The target is a nitroreductase from Actinomycetota.

Target sequence: MADAHTFLYRKTGGRIGARVPGGRGRMLLLDHVGAKSGTLRTSPLLYVPDGDNLVLVASKGGFPKNPAWFHNLKANPETYVQVDDERRRVHTRLATATERPRLWDLAVTVWPGYEDYRRRTDREIPLVVLEPA

Starting binder: LTLKEIIRFLREIYHYYYYYFGINPEEFLKQFVEEMIEAGLSKEDVLAAGKIVLKMLKDDDDDDD

Backbone model:
């Protein structure tokens, strides 16, 4: 169901679909390879800027299970993202316990609804750090 | 893109934003109609699609109860 979003984002270099409506945050396109299927997928996701790094929140809307893209990145951590009109190679890793409190606070600044998601689930919502490769 | 394809794209993308961020149809359409026109899609088709999609989404909400 995200095929239309990805198509318009990619074709227009983010002129369509890079902004979350309501003026909160921006989207990137994440390439990820299915850990079981091997199929390349592209997903539009909100990102949190942190210096040269980008941070993704594996919240799946407060659902108690982690999203498929999180598992796919654990299996294949080298991939590409598109941020607006730029395609970038990234190395992905889980946030460390030391940096997690700061990164979570940054994520809530971008979208305060992440606090609602945290309250709805017993699982710790993973933060994935995308480093320039 | 045809009018029919623009309608389909707007509906598909709206459901994503609604599910994850709770964006209402008016906020969504105000932004995406503007973005599509600025990106060079036909103003006539995009405005028509926006009106059709808004009506579809508001009729669905009104039928909940």
């Amino acid at each position: 169901m995200a095929d239309a979003h990805t198509f318009l984002y990619r074709k227009t270099g983010g002129r369509i679909g890079a902004r979350v409506p309501g003026g909160r945050g921006r989207m990137l396109l994440l390439d990820h390879v299915g850990a079981k299927s091997g199929t390349l997928r592209t997903s539009p996701l909100l990102y949190v800027p942190d210096g040269d790094n980008l941070v993704l929140v594996a919240s799946k809307g407060g659902f108690p299970k982690n999203p498929a893209w999180f598992h796919n990145l654990k299996a294949n951590p080298e991939t590409y993202v598109q941020v607006d009109d730029e395609r970038r190679r990234v190395h992905t890793r889980l946030a460390t316990a030391t940096e997690r409190p700061r990164l979570w606070d940054l994520a809530v600044t971008v979208w305060p609804g992440y606090e609602d998601y945290r309250r709805r689930t017993d699982r710790e919502i993973p933060l994935v750090v995308l480093e320039p490769a | 893109l045809t009018l029919k394809e623009i309608i389909r794209f707007l509906r598909e993308i709206y459901h994503y934003y609604y599910y994850y961020f709770g964006i209402n149809p008016e906020e969504f359409l105000k932004q995406f109609v503007e973005e599509m026109i600025e990106a060079g899609l036909s103003k006539e088709d995009v405005l028509a699609a926006g009106k059709i999609v808004l009506k579809m989404l508001k009729d669905d909400d009104d039928d909940d109860d």

Every structure and binding outcome here is a prediction from a modeled interface, not a measurement.

## Variant 1: F21M

Problem: What is the predicted verdict on F21M, in the binder's first helix?

Solution: Strongly detrimental. The binder's F21 rests against the target's V20, L46 and W111, and with methionine there is no reliable bound pose. This hydrophobic patch may need a broad, rigid ring. F21 stays.

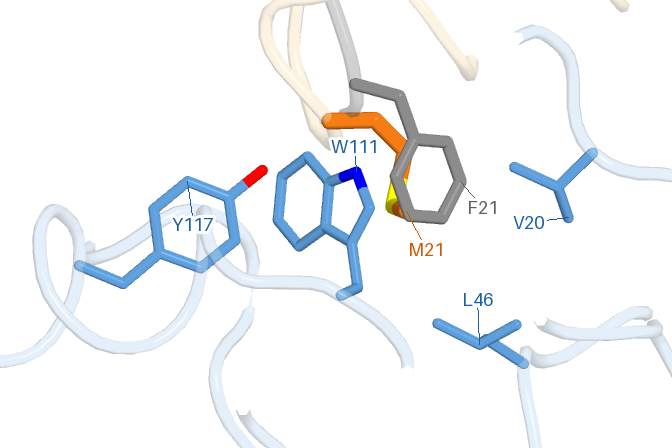
F21M, with the old side chain in gray, the new one in orange, and target residues V20, L46, W111 and Y117 in blue. Each close-up shows one of several predicted models, with close polar atoms joined by dashes; only those that persist from model to model count as bonds in the text.

## Variant 2: F9W

Problem: Is F9W, also in the first helix, something I'd regret ordering?

Solution: Not really; predicted binding is about unchanged. Both rings touch the target's A4, F7 and L8, so the extra bulk finds no new partner. The binder's E12 also ends up near the target's like-charged D3. The edit is not kept.

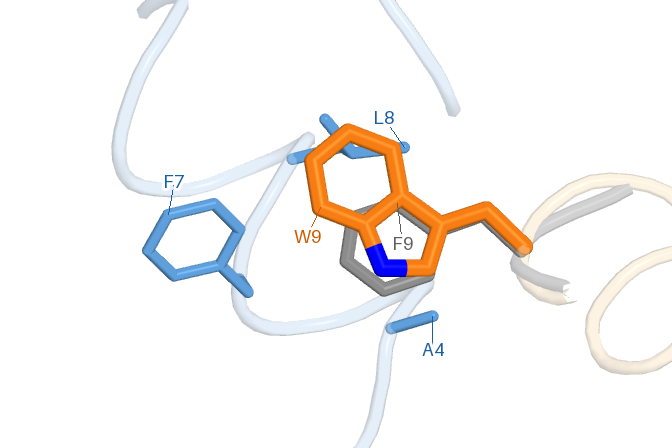
F9W beside target residues A4, F7 and L8.

## Variant 3: Y20F

Problem: True or false: with Y20F, the binder is predicted to bind less well than the starting design.

Solution: False; it does about as well. Either ring lies against the target's K60 and G61, and the hydrogen bond to target Y117 comes from the binder's backbone. The hydroxyl looks dispensable, but the starting design stands.

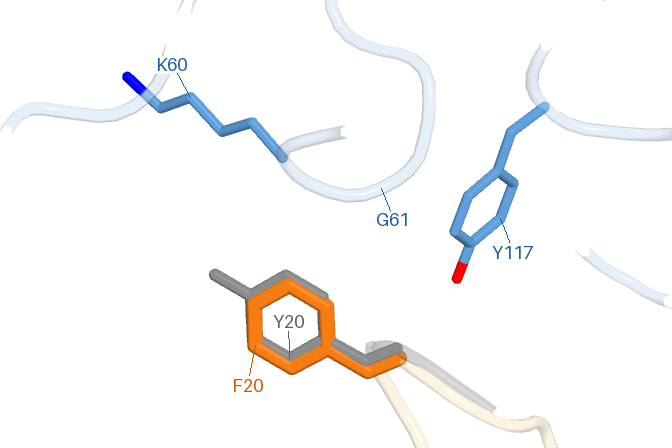
Y20F with target residues K60, G61 and Y117.

## Variant 4: Y17E

Problem: Could you assess whether Y17E, in the first helix, makes a better or a worse binder?

Solution: Neither; predicted binding stays comparable. Tyrosine contacts the target's H5, V20 and P21, hydrogen bonding to H5 and the R19 backbone. Glutamate keeps only the H5 packing and sits near the target's negative D3.

The binder's Y16 loses its contacts too, but its Y18 picks up target H5 and P21, and its F21 reaches target G61, which may compensate. The edit is dropped.

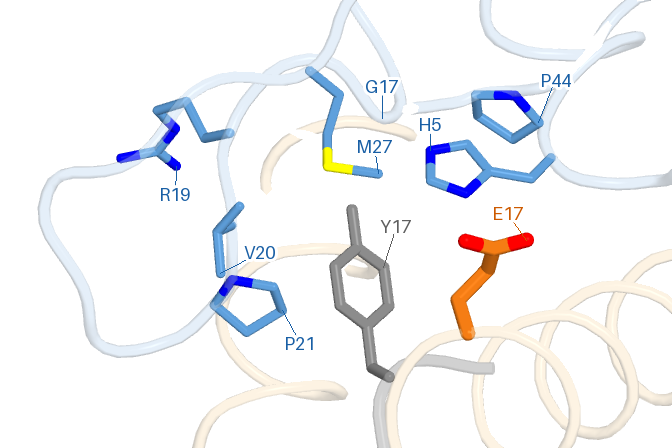
Y17E among target residues including H5, R19, V20 and P21.

## Variant 5: E12Y and E35R

Problem: Verdict on E12Y and E35R together, one in each helix?

Solution: Strongly detrimental to predicted binding. The binder's E12 touches target A4, while its E35 touches target I16 and hydrogen bonds to the G17 backbone. With both glutamates replaced, no dependable pose emerges, and this variant alone cannot divide the blame. Neither edit is kept.

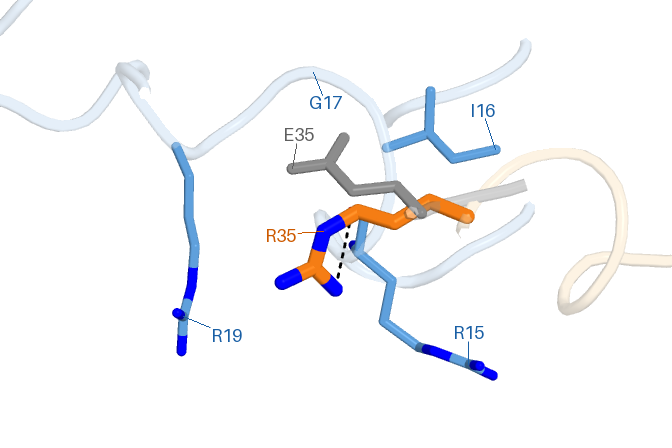
E35R near target residues R15, I16, G17 and R19.

## Variant 6: E12Y

Problem: Would I regret ordering E12Y by itself?

Solution: Probably; predicted binding gets worse. Tyrosine gives up the contact with target A4 and finds no lasting replacement, while the binder's Y17 loses target V20. The drop is smaller than for the pair, suggesting that E35R adds harm there. E12 stays.

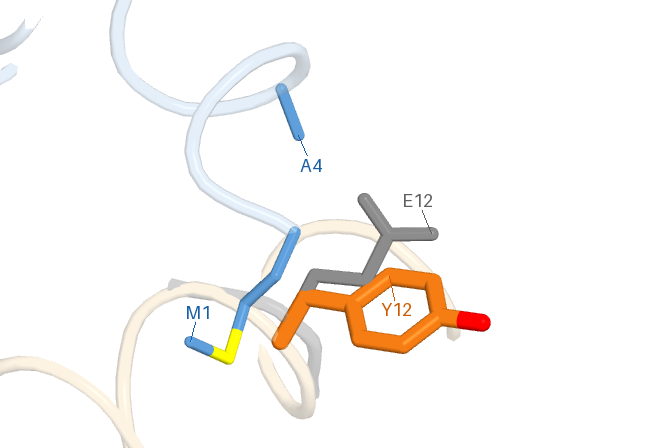
E12Y beside target residues M1 and A4.

## Variant 7: F9R

Problem: True or false: F9R weakens predicted binding relative to the best design so far.

Solution: True. Phenylalanine covers the target's A4, F7 and L8, whereas the arginine variant cannot be placed with confidence. A charged group is probably costly to bury against this nonpolar face of a target helix. The edit is discarded.

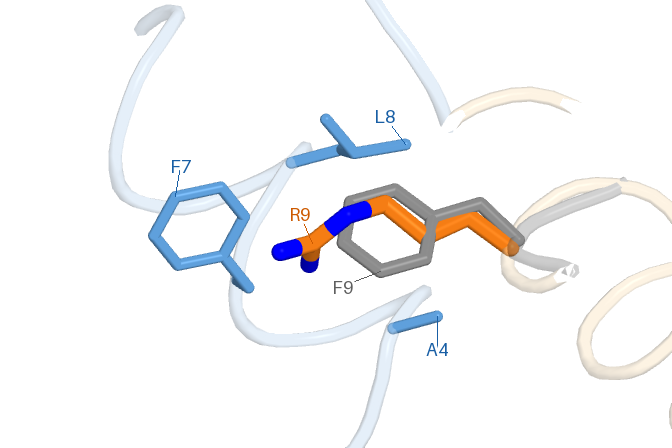
F9R with target residues A4, F7 and L8.

## Variant 8: F21V

Problem: Could you judge whether F21V makes this a better or a worse binder?

Solution: A worse one, by prediction. Without the ring against the target's V20, L46 and W111, the pose is again uncertain. Valine costs less than methionine, but both fall short, so hydrophobicity alone seems insufficient. F21 remains.

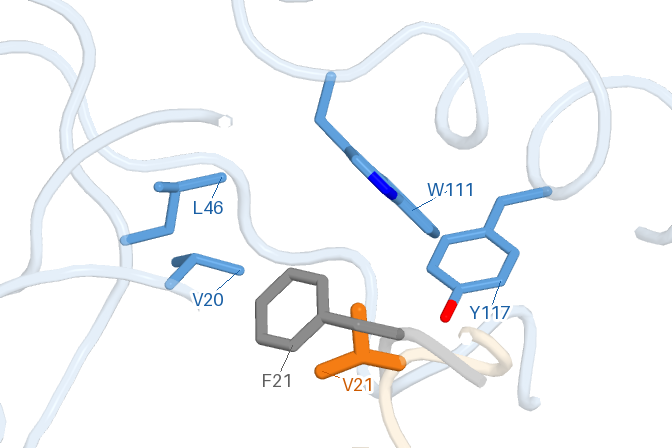
F21V, laid onto the earlier design's pose, with target residues V20, L46, W111 and Y117.

## Variant 9: F28R

Problem: Verdict on F28R, in the binder's second helix?

Solution: Strongly detrimental in the model, with no trustworthy pose. F28 only grazes the target's P21, so its target contacts don't explain the loss. The ring may support the binder's own fold in a way arginine cannot. The starting design still leads.

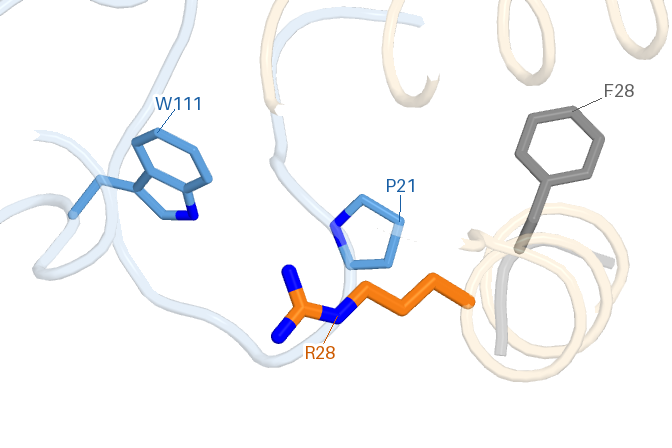
F28R near target residues P21 and W111.

## Variant 10: E27V

Problem: Is E27V, in the second helix, an order I'd regret?

Solution: No, it improves predicted binding. Glutamate only brushes the target's P21 and G22, while valine settles against P21, plausibly because a nonpolar side chain suits the proline ring. The binder's F32 also reaches P21, although its Y17 loses the bond to the target's R19 backbone and its F21 loses target V20. E27V is carried forward.

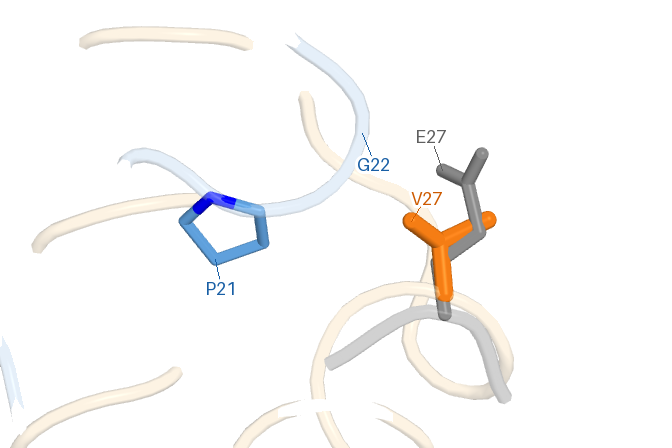
E27V beside target residues P21 and G22.

## Variant 11: Q31N

Problem: True or false: adding Q31N in the second helix lowers predicted binding.

Solution: True. Glutamine lies against the target's R19 and P21 and hydrogen bonds to the R19 backbone. The shorter asparagine keeps P21 and bonds to R19, but loses the backbone bond and the R19 packing, so reach may matter.

Elsewhere, the binder's Y17 trades its bond to target H5 for the R19 backbone, its F32 loses target P21, and its F21 gains target V20 and M27. Q31 stays.

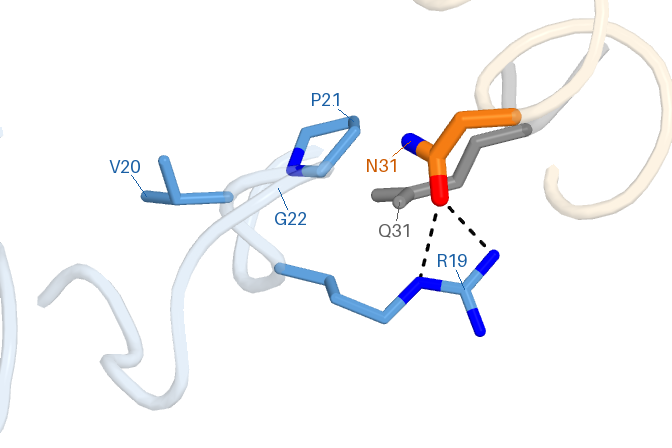
Q31N with target residues R19, V20, P21 and G22.

## Variant 12: Y20N and I23V

Problem: Could I trouble you to assess whether Y20N plus the loop edit I23V makes a better or a worse binder?

Solution: A better binder, as modeled. Asparagine gives up tyrosine's contacts with the target's K60 and G61 but keeps the backbone hydrogen bond to target Y117. Valine touches target P21, as isoleucine does. These contacts don't explain the gain, and neither edit can be credited alone. Both join E27V.

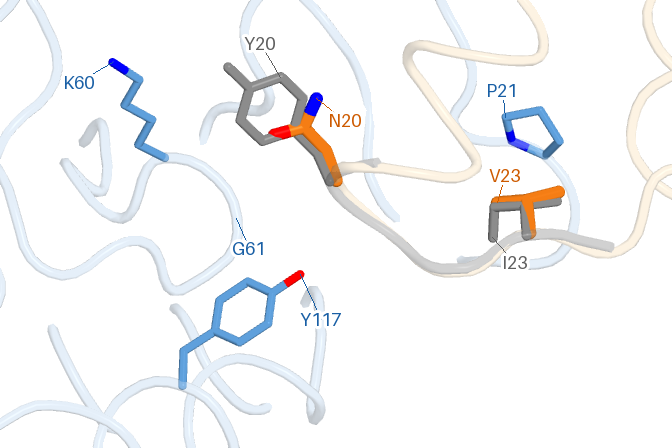
Y20N and I23V with target residues P21, K60, G61 and Y117.

## Variant 13: Y17F

Problem: Verdict on Y17F?

Solution: Neutral for predicted binding. Phenylalanine loses the hydrogen bond to the target's H5 but still meets H5, V20, P21 and M27, and the binder's F21 regains target V20. The hydroxyl appears to add little overall. The edit is not kept.

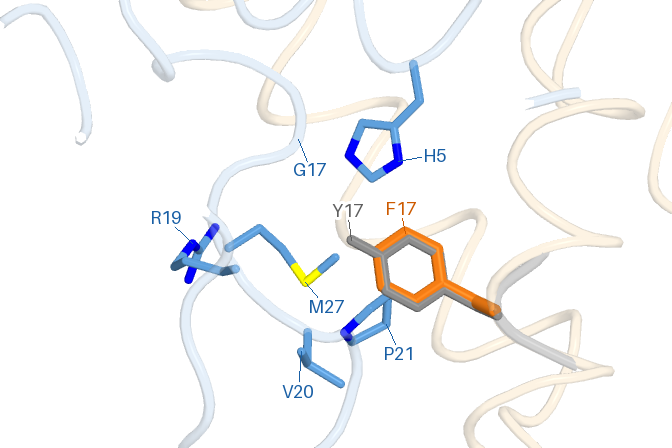
Y17F among target residues including H5, V20, P21 and M27.

## Variant 14: F9M

Problem: Binding-wise, would I regret ordering F9M?

Solution: No, predicted binding improves. Methionine touches the same target residues as phenylalanine: A4, F7 and L8. Its flexible, nonpolar chain may fit them more closely than either ring while avoiding arginine's charge, though the contacts alone don't show this. F9M joins the best design so far.

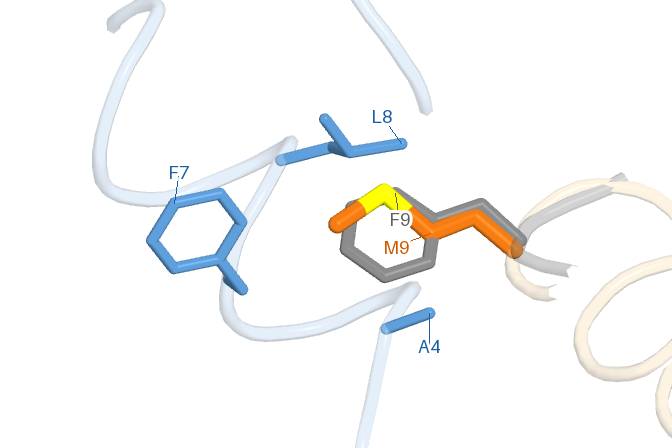
F9M beside target residues A4, F7 and L8.

## Variant 15: Y16F

Problem: True or false: with Y16F in the first helix, predicted binding falls below that of the best design so far.

Solution: False; it holds about level. The ring keeps the target's H5 and M27, and a hydrogen bond to the target's P44 backbone gives way to packing against P44, perhaps an even trade. Y16 stays.

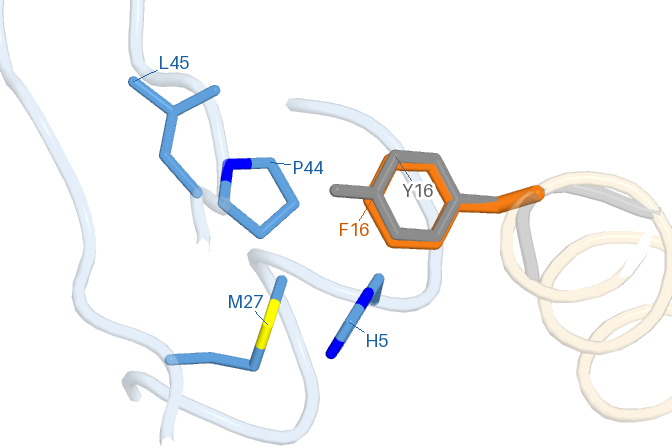
Y16F with target residues H5, M27, P44 and L45.

## Variant 16: F32L

Problem: Can you tell whether F32L, in the second helix, makes a better or a worse binder?

Solution: A worse binder, by prediction. Phenylalanine lies across the target's loop residues I16, G17 and P21, which the smaller leucine hardly reaches. The binder's Y17 gains hydrogen bonds to the target backbone at G17 and R19, apparently too little to replace that packing. F32 stays.

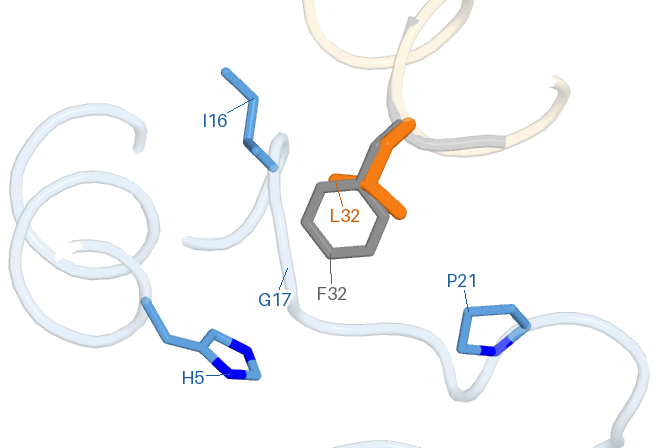
F32L near target residues H5, I16, G17 and P21.

## Variant 17: Y17F with M9

Problem: Verdict on Y17F, now that the binder carries M9?

Solution: Neutral again in the prediction. The ring keeps the target's H5, V20, P21 and M27 and loses only the H5 hydrogen bond, further evidence that this bond is optional. The edit is left out.

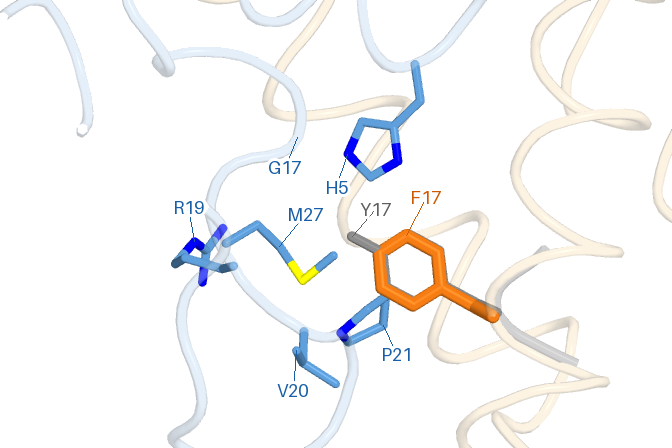
Y17F with target residues including H5, V20, P21 and M27.

## Variant 18: Y17I

Problem: Is Y17I something I'd regret ordering?

Solution: Not really; expected binding is about the same. Isoleucine still touches the target's H5, P21 and M27 but loses V20 and the H5 hydrogen bond. The binder's Y16 shifts its packing from target H5 and M27 to P44, while its F21 gains target M27. As with glutamate, neighbors seem to absorb the change. Y17 stays.

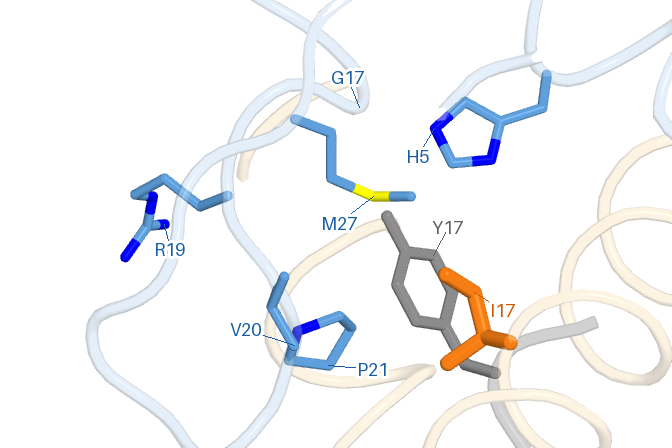
Y17I among target residues including H5, V20, P21 and M27.

## What this target wants

The best design overall carries F9M, Y20N, I23V and E27V. It has a confidently modeled interface and is predicted to bind far better than the start.

Final binder: LTLKEIIRMLREIYHYYYYNFGVNPEVFLKQFVEEMIEAGLSKEDVLAAGKIVLKMLKDDDDDDD

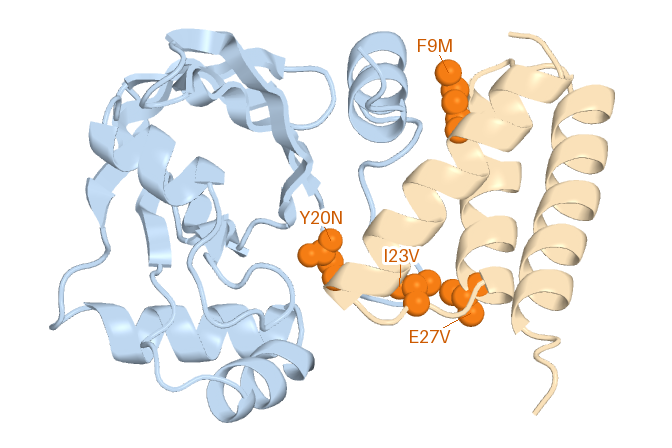
The final complex, with the target in pale blue, the binder in pale orange and the side chains changed by F9M, Y20N, I23V and E27V as orange spheres.

The predictions favor nonpolar side chains matched in shape to three target surfaces. Against the target's A4, F7 and L8, methionine does best of those tried at binder position 9. Against V20, L46 and W111, phenylalanine is preferred at binder position 21. Along the target loop from I16 to P21, the favored binder residues are phenylalanine at 32 and valine at 27.

Among polar binder residues, the predictions favor keeping E12, Q31 and probably E35, all of which hydrogen bond to the target's backbone in the final model. E35 also forms a salt bridge with target R19. The binder's smaller N20 and V23 are favored as a pair, its position 17 is tolerant, and the tyrosine hydroxyls at 16, 17 and 20 each appear optional.

The predictions argue against arginine at binder positions 9 and 28, tyrosine at 12, shortening Q31, and trading the rings at 21 and 32 for smaller nonaromatic side chains.